User: How can a helical minibinder grip a site made largely of loop, where proline and aromatic rings lie among polar side chains and exposed backbone? The target is a DUF5615 domain-containing protein.

Target sequence: MGDSEWGFFLDENVGREVATQLTQRGYHADLVIDVLEPGVADHSEILPYAREHGLIVVTKDCSDFSALPPSEHEGLILVANHAHSPVDLAAAIDTLVDTYPSRSAFRGQEEFIDDWVSH

Starting binder: SPSLEELARMSEEEFERYLERMAEEAGGKADDPMDRINAAIRVLQQFGLIPRFRDEMKEVAKEVDRFEVAESREEAEARSREIARMVLEIIRAA

Model: It has to cover nonpolar surface while giving partners to the polar groups it takes out of water. All structures and changes in binding here come from computation, not experiment.

The starting binder meets the target through its third and fourth helices and the loop between them. Each step edits the best design so far, the incumbent, and is judged against it. Edited residues are always the binder's, and the partners they touch are the target's.

User: What does isoleucine 41 to methionine do?

Model: Ile41, on helix 3, rests against the target's Tyr100, Pro101 and Ala105. The variant is predicted to bind far more tightly and becomes the incumbent. Met41 keeps Tyr100 and Pro101, while the binder's Met34, Arg42 and Val60 gain contacts with Ser104, Gln109 and Pro101, respectively, and its Asn38 loses a hydrogen bond to Ser104. A flexible, unbranched side chain may let both helices settle better.

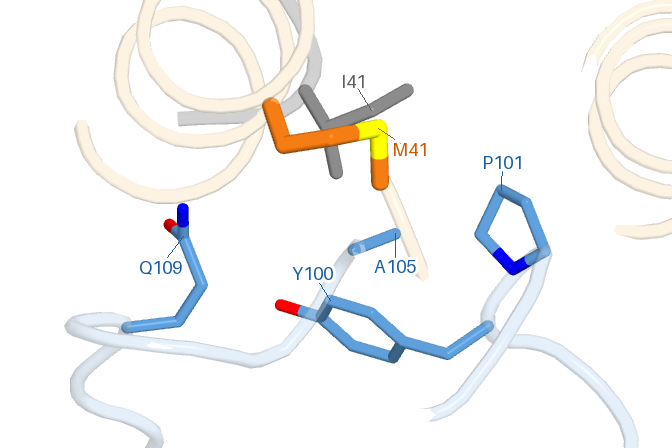
Isoleucine 41 (gray) to methionine (orange), with the target's Tyr100, Pro101, Ala105 and Gln109 in blue. The close-ups each come from a single predicted structure, whose polar contacts are dashed; the description keeps to bonds found in a majority of the models.

User: And aspartate 35 to asparagine?

Model: Asp35, on helix 3, forms a salt bridge with the target's Arg107. This edit is predicted to weaken binding greatly. Asn35 finds no lasting partner, and the binder's Val60 leaves Pro101. Since the side chains are similar in size, the lost charge is the likely cause.

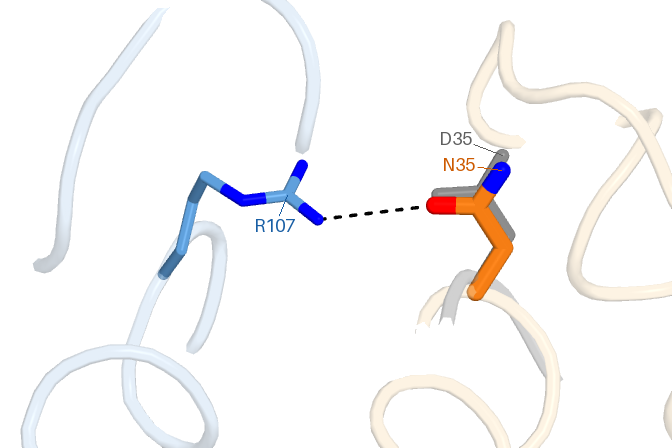
Aspartate 35 to asparagine, beside the target's Arg107.

User: What about arginine 54 to alanine with arginine 79 to alanine?

Model: Arg54, on helix 4, lies against Thr99, while Arg79, on helix 5, has no stable target contact. The pair gives a better predicted binder, and both edits carry forward. Ala54 only grazes Thr99, and the binder's Glu68 gains a hydrogen bond to Ser104. Shedding bulk or positive charge may help, but neither edit can be credited alone.

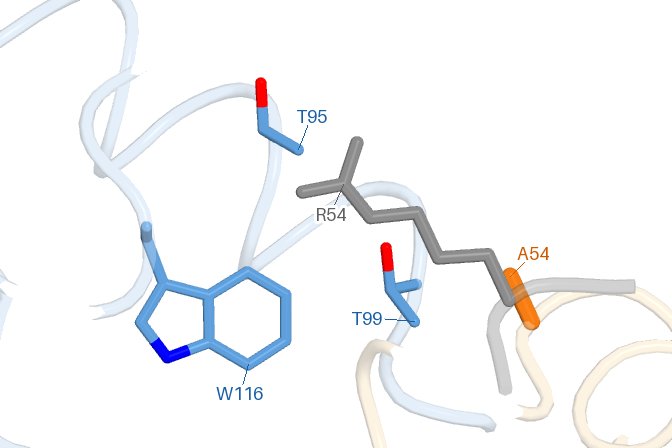
Arginine 54 to alanine, with the target's Thr95, Thr99 and Trp116.

User: Methionine 41 to glutamine, plus glutamate 68 to aspartate?

Model: Met41 covers Tyr100 and Pro101, and Glu68, on helix 4, bonds to Ser104. The variant is predicted to bind far more weakly. No reliable bound arrangement emerges. Burying a polar amide against two rings is plausibly costly, though this step cannot separate the edits.

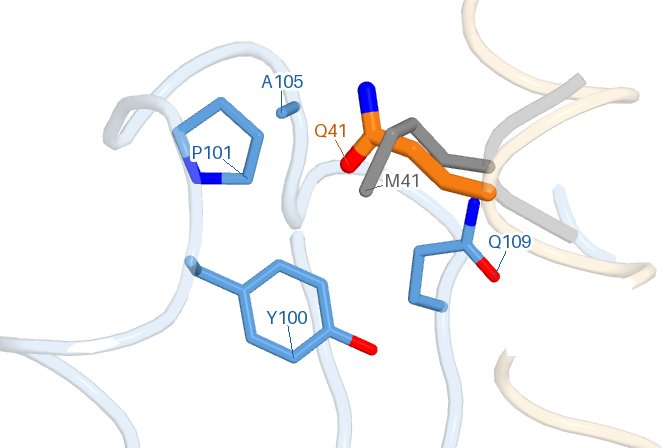
Methionine 41 to glutamine, with the target's Tyr100, Pro101 and Ala105.

User: How about isoleucine 37 to leucine and phenylalanine 67 to leucine?

Model: Neither Ile37 on helix 3 nor Phe67 on helix 4 touches the target consistently. Together the edits are predicted to strengthen binding, giving a new incumbent. Leu37 reaches Ala105, while Leu67 has no partner. The binder's Glu68 switches from Ser104 to Ser102, and its Met34 leaves Ser104. Leucine's shape may suit Ala105 better, although either edit could contribute.

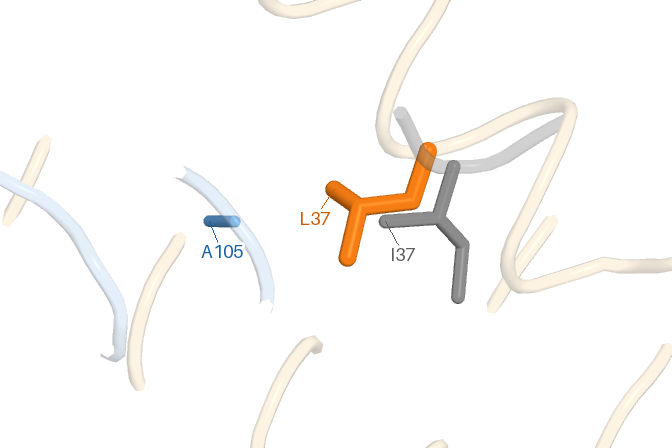
Isoleucine 37 to leucine, beside the target's Ala105.

User: Arginine 42 to glutamine with alanine 61 to methionine?

Model: Arg42 lies against the target's Pro70 and makes a backbone hydrogen bond to Gln109; Ala61 sits on Pro101. The result is a far poorer predicted binder, with no trustworthy placement. Glutamine may cover Pro70 less well, or methionine may crowd Pro101.

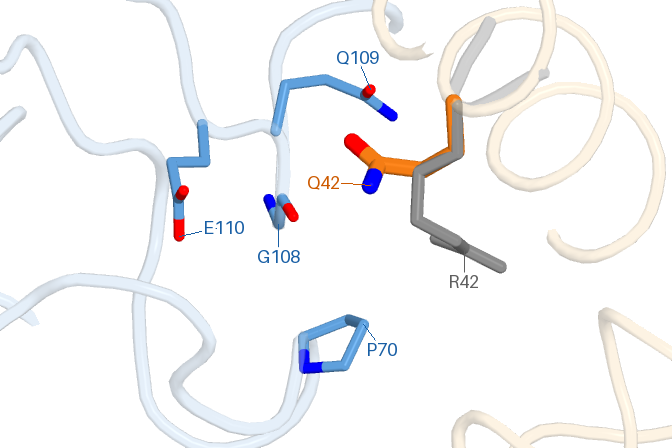
Arginine 42 to glutamine, overlaid on the incumbent's pose, with the target's Pro70 and Gln109.

User: What happens with aspartate 35 to tyrosine and asparagine 38 to lysine?

Model: In this incumbent Asp35 has no steady partner. Asn38 hydrogen-bonds to Arg107 and the backbone of Ser104, and through its own backbone to Gln109. The variant is predicted to bind more weakly. Tyr35 makes no lasting contact, Lys38 keeps only the Gln109 bond, and packing is lost at the target's Pro70 and Ala105. Lysine's charge may be unwelcome near Arg107.

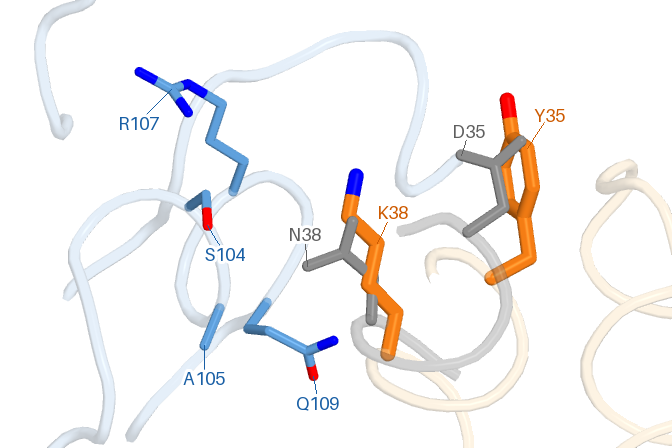
Asparagine 38 to lysine and aspartate 35 to tyrosine, with the target's Ser104, Arg107 and Gln109.

User: And asparagine 38 to leucine with valine 69 to arginine?

Model: Asn38 holds those same hydrogen bonds, and Val69, on helix 4, has no regular contact. Predicted binding is about the same, so the incumbent stays. Leu38 keeps the backbone bond and leans on Ala105 and Arg107, while Arg69 finds no partner. Nonpolar contact may offset the lost side-chain bonds.

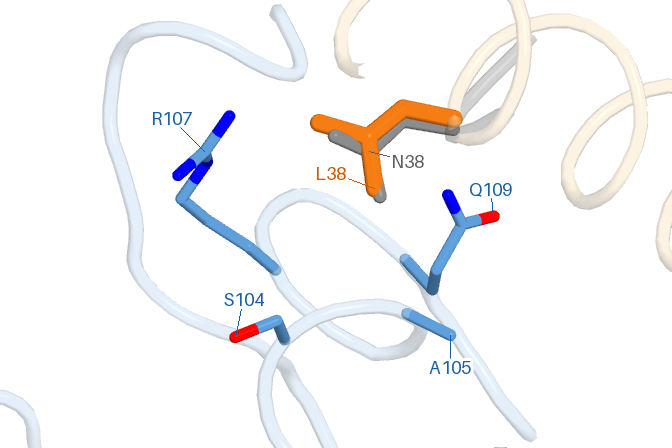
Asparagine 38 to leucine, with the target's Ser104, Ala105 and Arg107.

User: Alanine 54 to glutamate?

Model: Ala54 scarcely reaches Thr99. The variant is predicted to bind about as tightly and is not kept. Glu54 does rest against Thr99, so more contact there seems to add little.

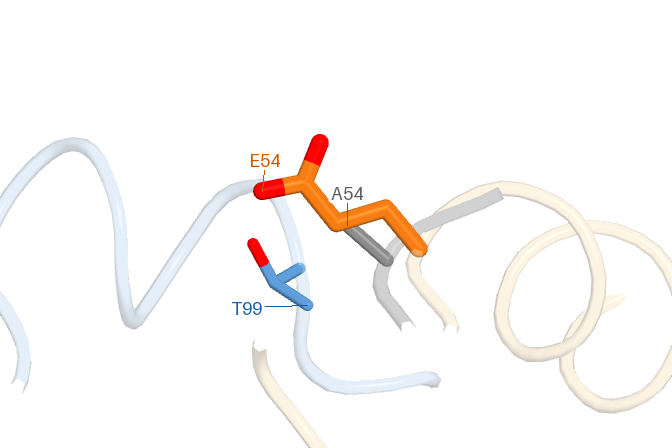
Alanine 54 to glutamate, beside the target's Thr99.

User: What of glutamine 45 to serine and valine 69 to serine?

Model: Gln45, on helix 3, lies along Glu110 and Glu111 and bonds to the Glu110 backbone; Val69 has no partner. Predicted binding hardly changes. Ser45 keeps that bond and adds one to Glu111, perhaps compensating for its smaller surface. The binder's Val60 loses touch with Pro101.

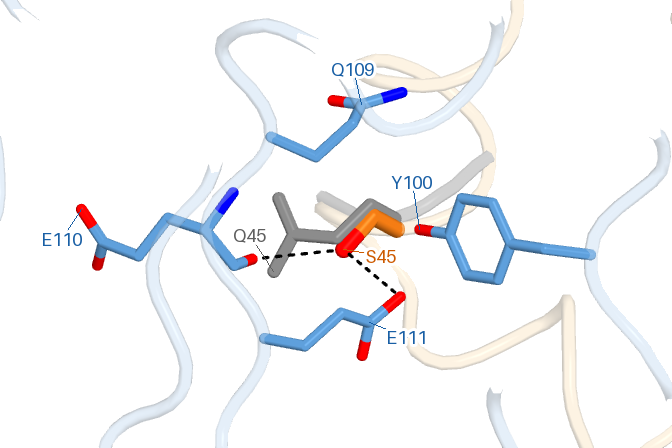
Glutamine 45 to serine, with the target's Glu110 and Glu111.

User: Aspartate 35 to glutamate, together with asparagine 38 to phenylalanine?

Model: Asp35 lacks a stable contact, while Asn38 links Ser104, Arg107 and Gln109. This step yields a poorer predicted binder. Glu35 gains nothing, Phe38 retains only the backbone bond to Gln109, and the binder's Leu37 leaves Ala105. The ring apparently gives up hydrogen bonds without the packing that leucine supplies.

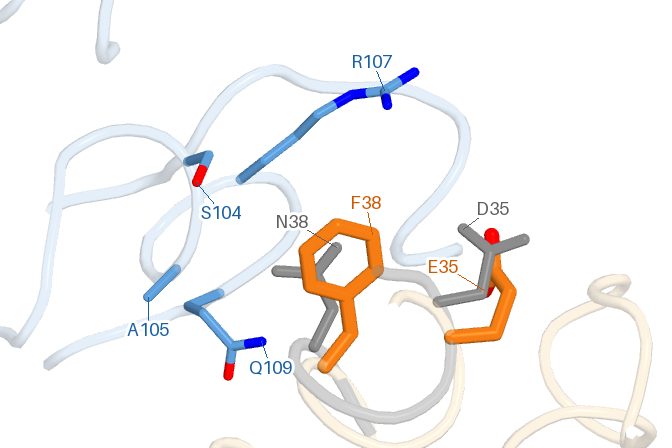
Asparagine 38 to phenylalanine and aspartate 35 to glutamate, with the target's Ser104, Ala105 and Arg107.

User: Leucine 37 to phenylalanine with asparagine 38 to leucine?

Model: Leu37 touches Ala105, next to the hydrogen bonds of Asn38. The pair is predicted to weaken binding. Both new side chains reach Ala105, but the binder's Arg42 loses its backbone bond to Gln109. Since Leu38 is tolerated in another pairing, suspicion falls on the bulk of Phe37.

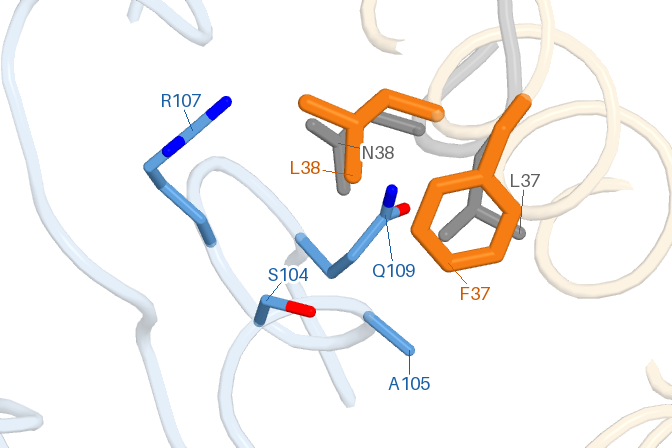
Asparagine 38 to leucine and leucine 37 to phenylalanine, with the target's Ala105, Arg107 and Gln109.

User: How do methionine 41 to tyrosine and arginine 42 to tryptophan fare?

Model: Met41 now contacts Tyr100, Pro101 and Ala105, and Arg42 meets Pro70 and Gln109. The variant is predicted to bind much more weakly and cannot be placed with confidence. Two rigid rings may overfill the centre of the interface, though either could be responsible.

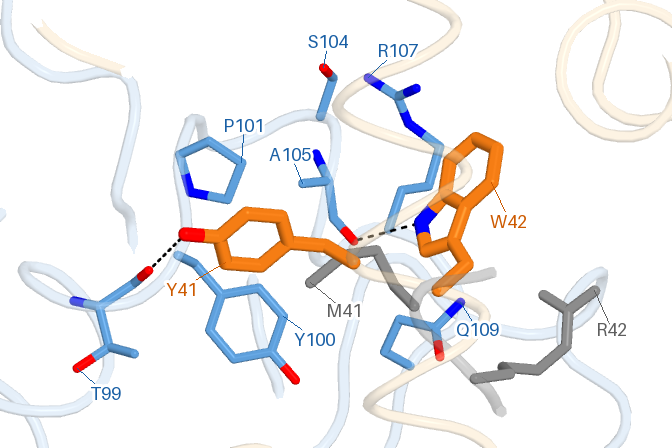
Methionine 41 to tyrosine and arginine 42 to tryptophan, with the target's Tyr100, Pro101, Ala105 and Gln109.

User: Glutamine 45 to tyrosine, plus alanine 54 to aspartate?

Model: Gln45 engages Glu110 and Glu111, and Ala54 brushes Thr99. The variant is a comparable predicted binder, leaving the incumbent in place. Tyr45 lies against both glutamates without the backbone bond, and Asp54 hydrogen-bonds to Thr99. Both positions seem accommodating, unless the effects cancel.

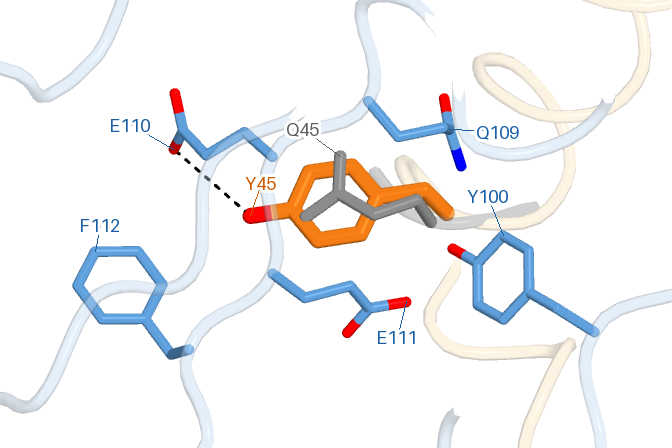
Glutamine 45 to tyrosine, with the target's Glu110, Glu111 and Phe112.

User: And arginine 42 to tryptophan with valine 60 to lysine?

Model: Arg42 contacts Pro70 and Gln109, while Val60, on helix 4, helps cover Pro101. These edits are predicted to weaken binding sharply. The bound geometry is uncertain, so contacts offer no explanation. A charge beside Pro101 could be costly, as could tryptophan's bulk.

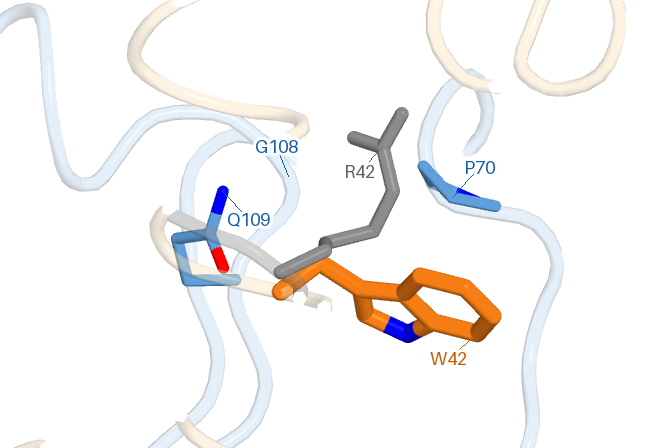
Arginine 42 to tryptophan, overlaid on the incumbent's pose, with the target's Pro70, Gly108 and Gln109.

User: Valine 64 to lysine and glutamate 68 to aspartate?

Model: Val64 rests on Pro101, and Glu68 bonds to Ser102. This is a much poorer predicted binder. Lys64 lies against Pro101 and Ser102, but Asp68 has no steady partner, and the binder's Ala26, Leu37 and Asn38 lose contacts with Pro70, Ala105 and Ser104, respectively. A long, charged side chain at the proline may shift the whole binder.

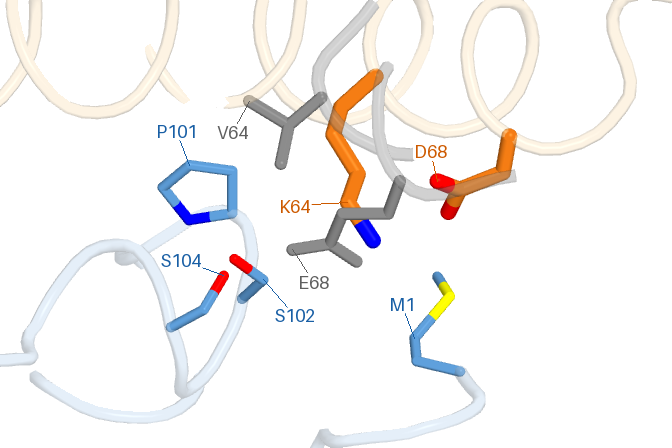
Valine 64 to lysine and glutamate 68 to aspartate, with the target's Pro101, Ser102 and Ser104.

User: What does leucine 37 to tyrosine do?

Model: Leu37 sits against Ala105. With this single edit, the design is predicted to bind far more weakly, and no dependable complex emerges. The space by Ala105 probably cannot take an aromatic ring comfortably, which agrees with the phenylalanine variant.

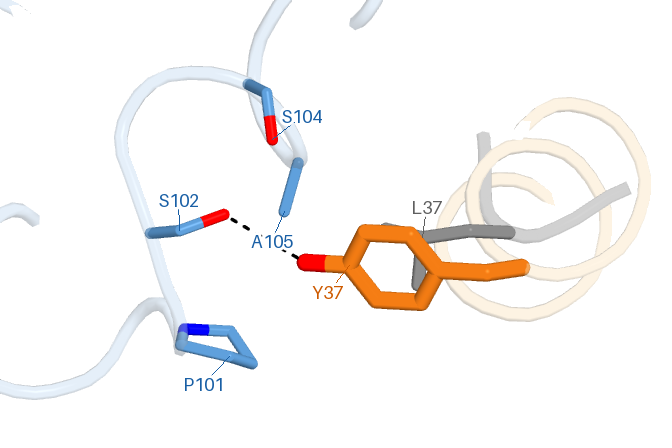
Leucine 37 to tyrosine, with the target's Pro101, Ser102, Ser104 and Ala105.

User: Alanine 54 to lysine?

Model: Ala54 makes only glancing contact with Thr99. Predicted binding is essentially unchanged, and alanine stays. Lys54 reaches Thr99 as glutamate does, so this position appears indifferent to the sign of the charge.

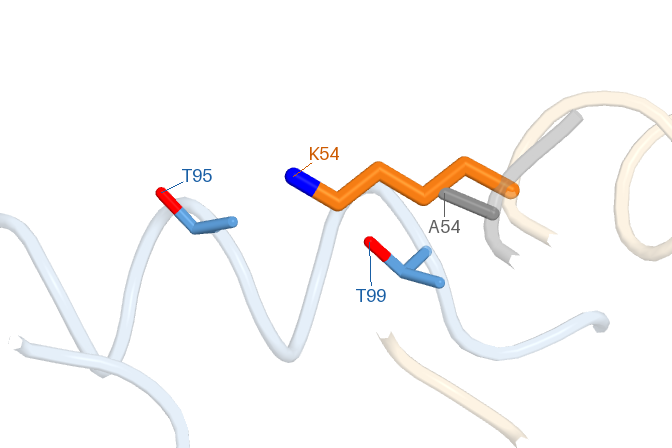
Alanine 54 to lysine, with the target's Thr95 and Thr99.

User: Alanine 61 to glycine with glutamate 68 to aspartate?

Model: Ala61 touches Pro101, and Glu68 bonds to Ser102. The variant is predicted to bind about as well and is not adopted. Gly61 just skims Pro101, as Asp68 does Ser104. The binder's Val64 leaves Pro101, while its Ala26 gains a backbone-to-backbone bond with the target's Ser71, which may compensate. Tolerance of Asp68 here suggests that Gln41 and Lys64 drive the losses in their pairings.

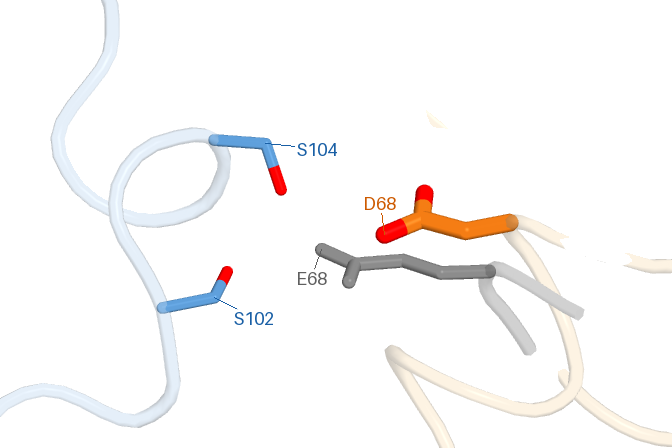
Glutamate 68 to aspartate, with the target's Ser102 and Ser104.

User: Which design ranks highest overall?

Model: The incumbent from the fifth step, a far better predicted binder than the start. It carries isoleucine 37 to leucine, isoleucine 41 to methionine, arginine 54 to alanine, phenylalanine 67 to leucine and arginine 79 to alanine.

Its sequence: SPSLEELARMSEEEFERYLERMAEEAGGKADDPMDRLNAAMRVLQQFGLIPRFADEMKEVAKEVDRLEVAESREEAEAASREIARMVLEIIRAA

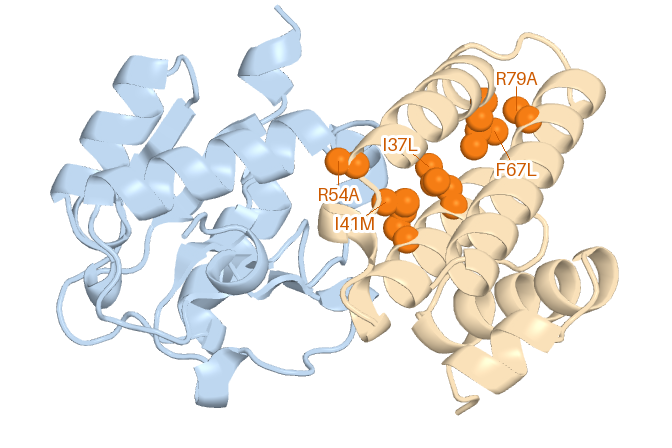
The whole final complex, with the target pale blue, the binder pale orange and side chains that differ from the start as orange spheres.

User: So what does this target want from a binder?

Model: The predictions favor a close, nonpolar cover over the target's Tyr100, Pro101 and Ala105. On binder helix 3, that means flexible methionine at 41 and leucine at 37. On helix 4, Met57, Val60, Ala61 and Val64 surround the proline, while the binder's Ile50 and Pro51 cover the target's Trp116.

Around that core, they favor keeping the binder's Arg42, although it is only replaced alongside other edits, and Asp35, whose charge appears useful when it reaches the target's Arg107. Binder position 38 suits hydrogen-bonding asparagine or snugly packed leucine. Positions 45, 54 and 69 accept varied side chains without predicted gain.

The predictions argue against aromatic rings at binder position 37. Less directly, from paired edits, they also disfavor rings at 38, 41 and 42, glutamine at 41, and lysine at 38, 60 or 64.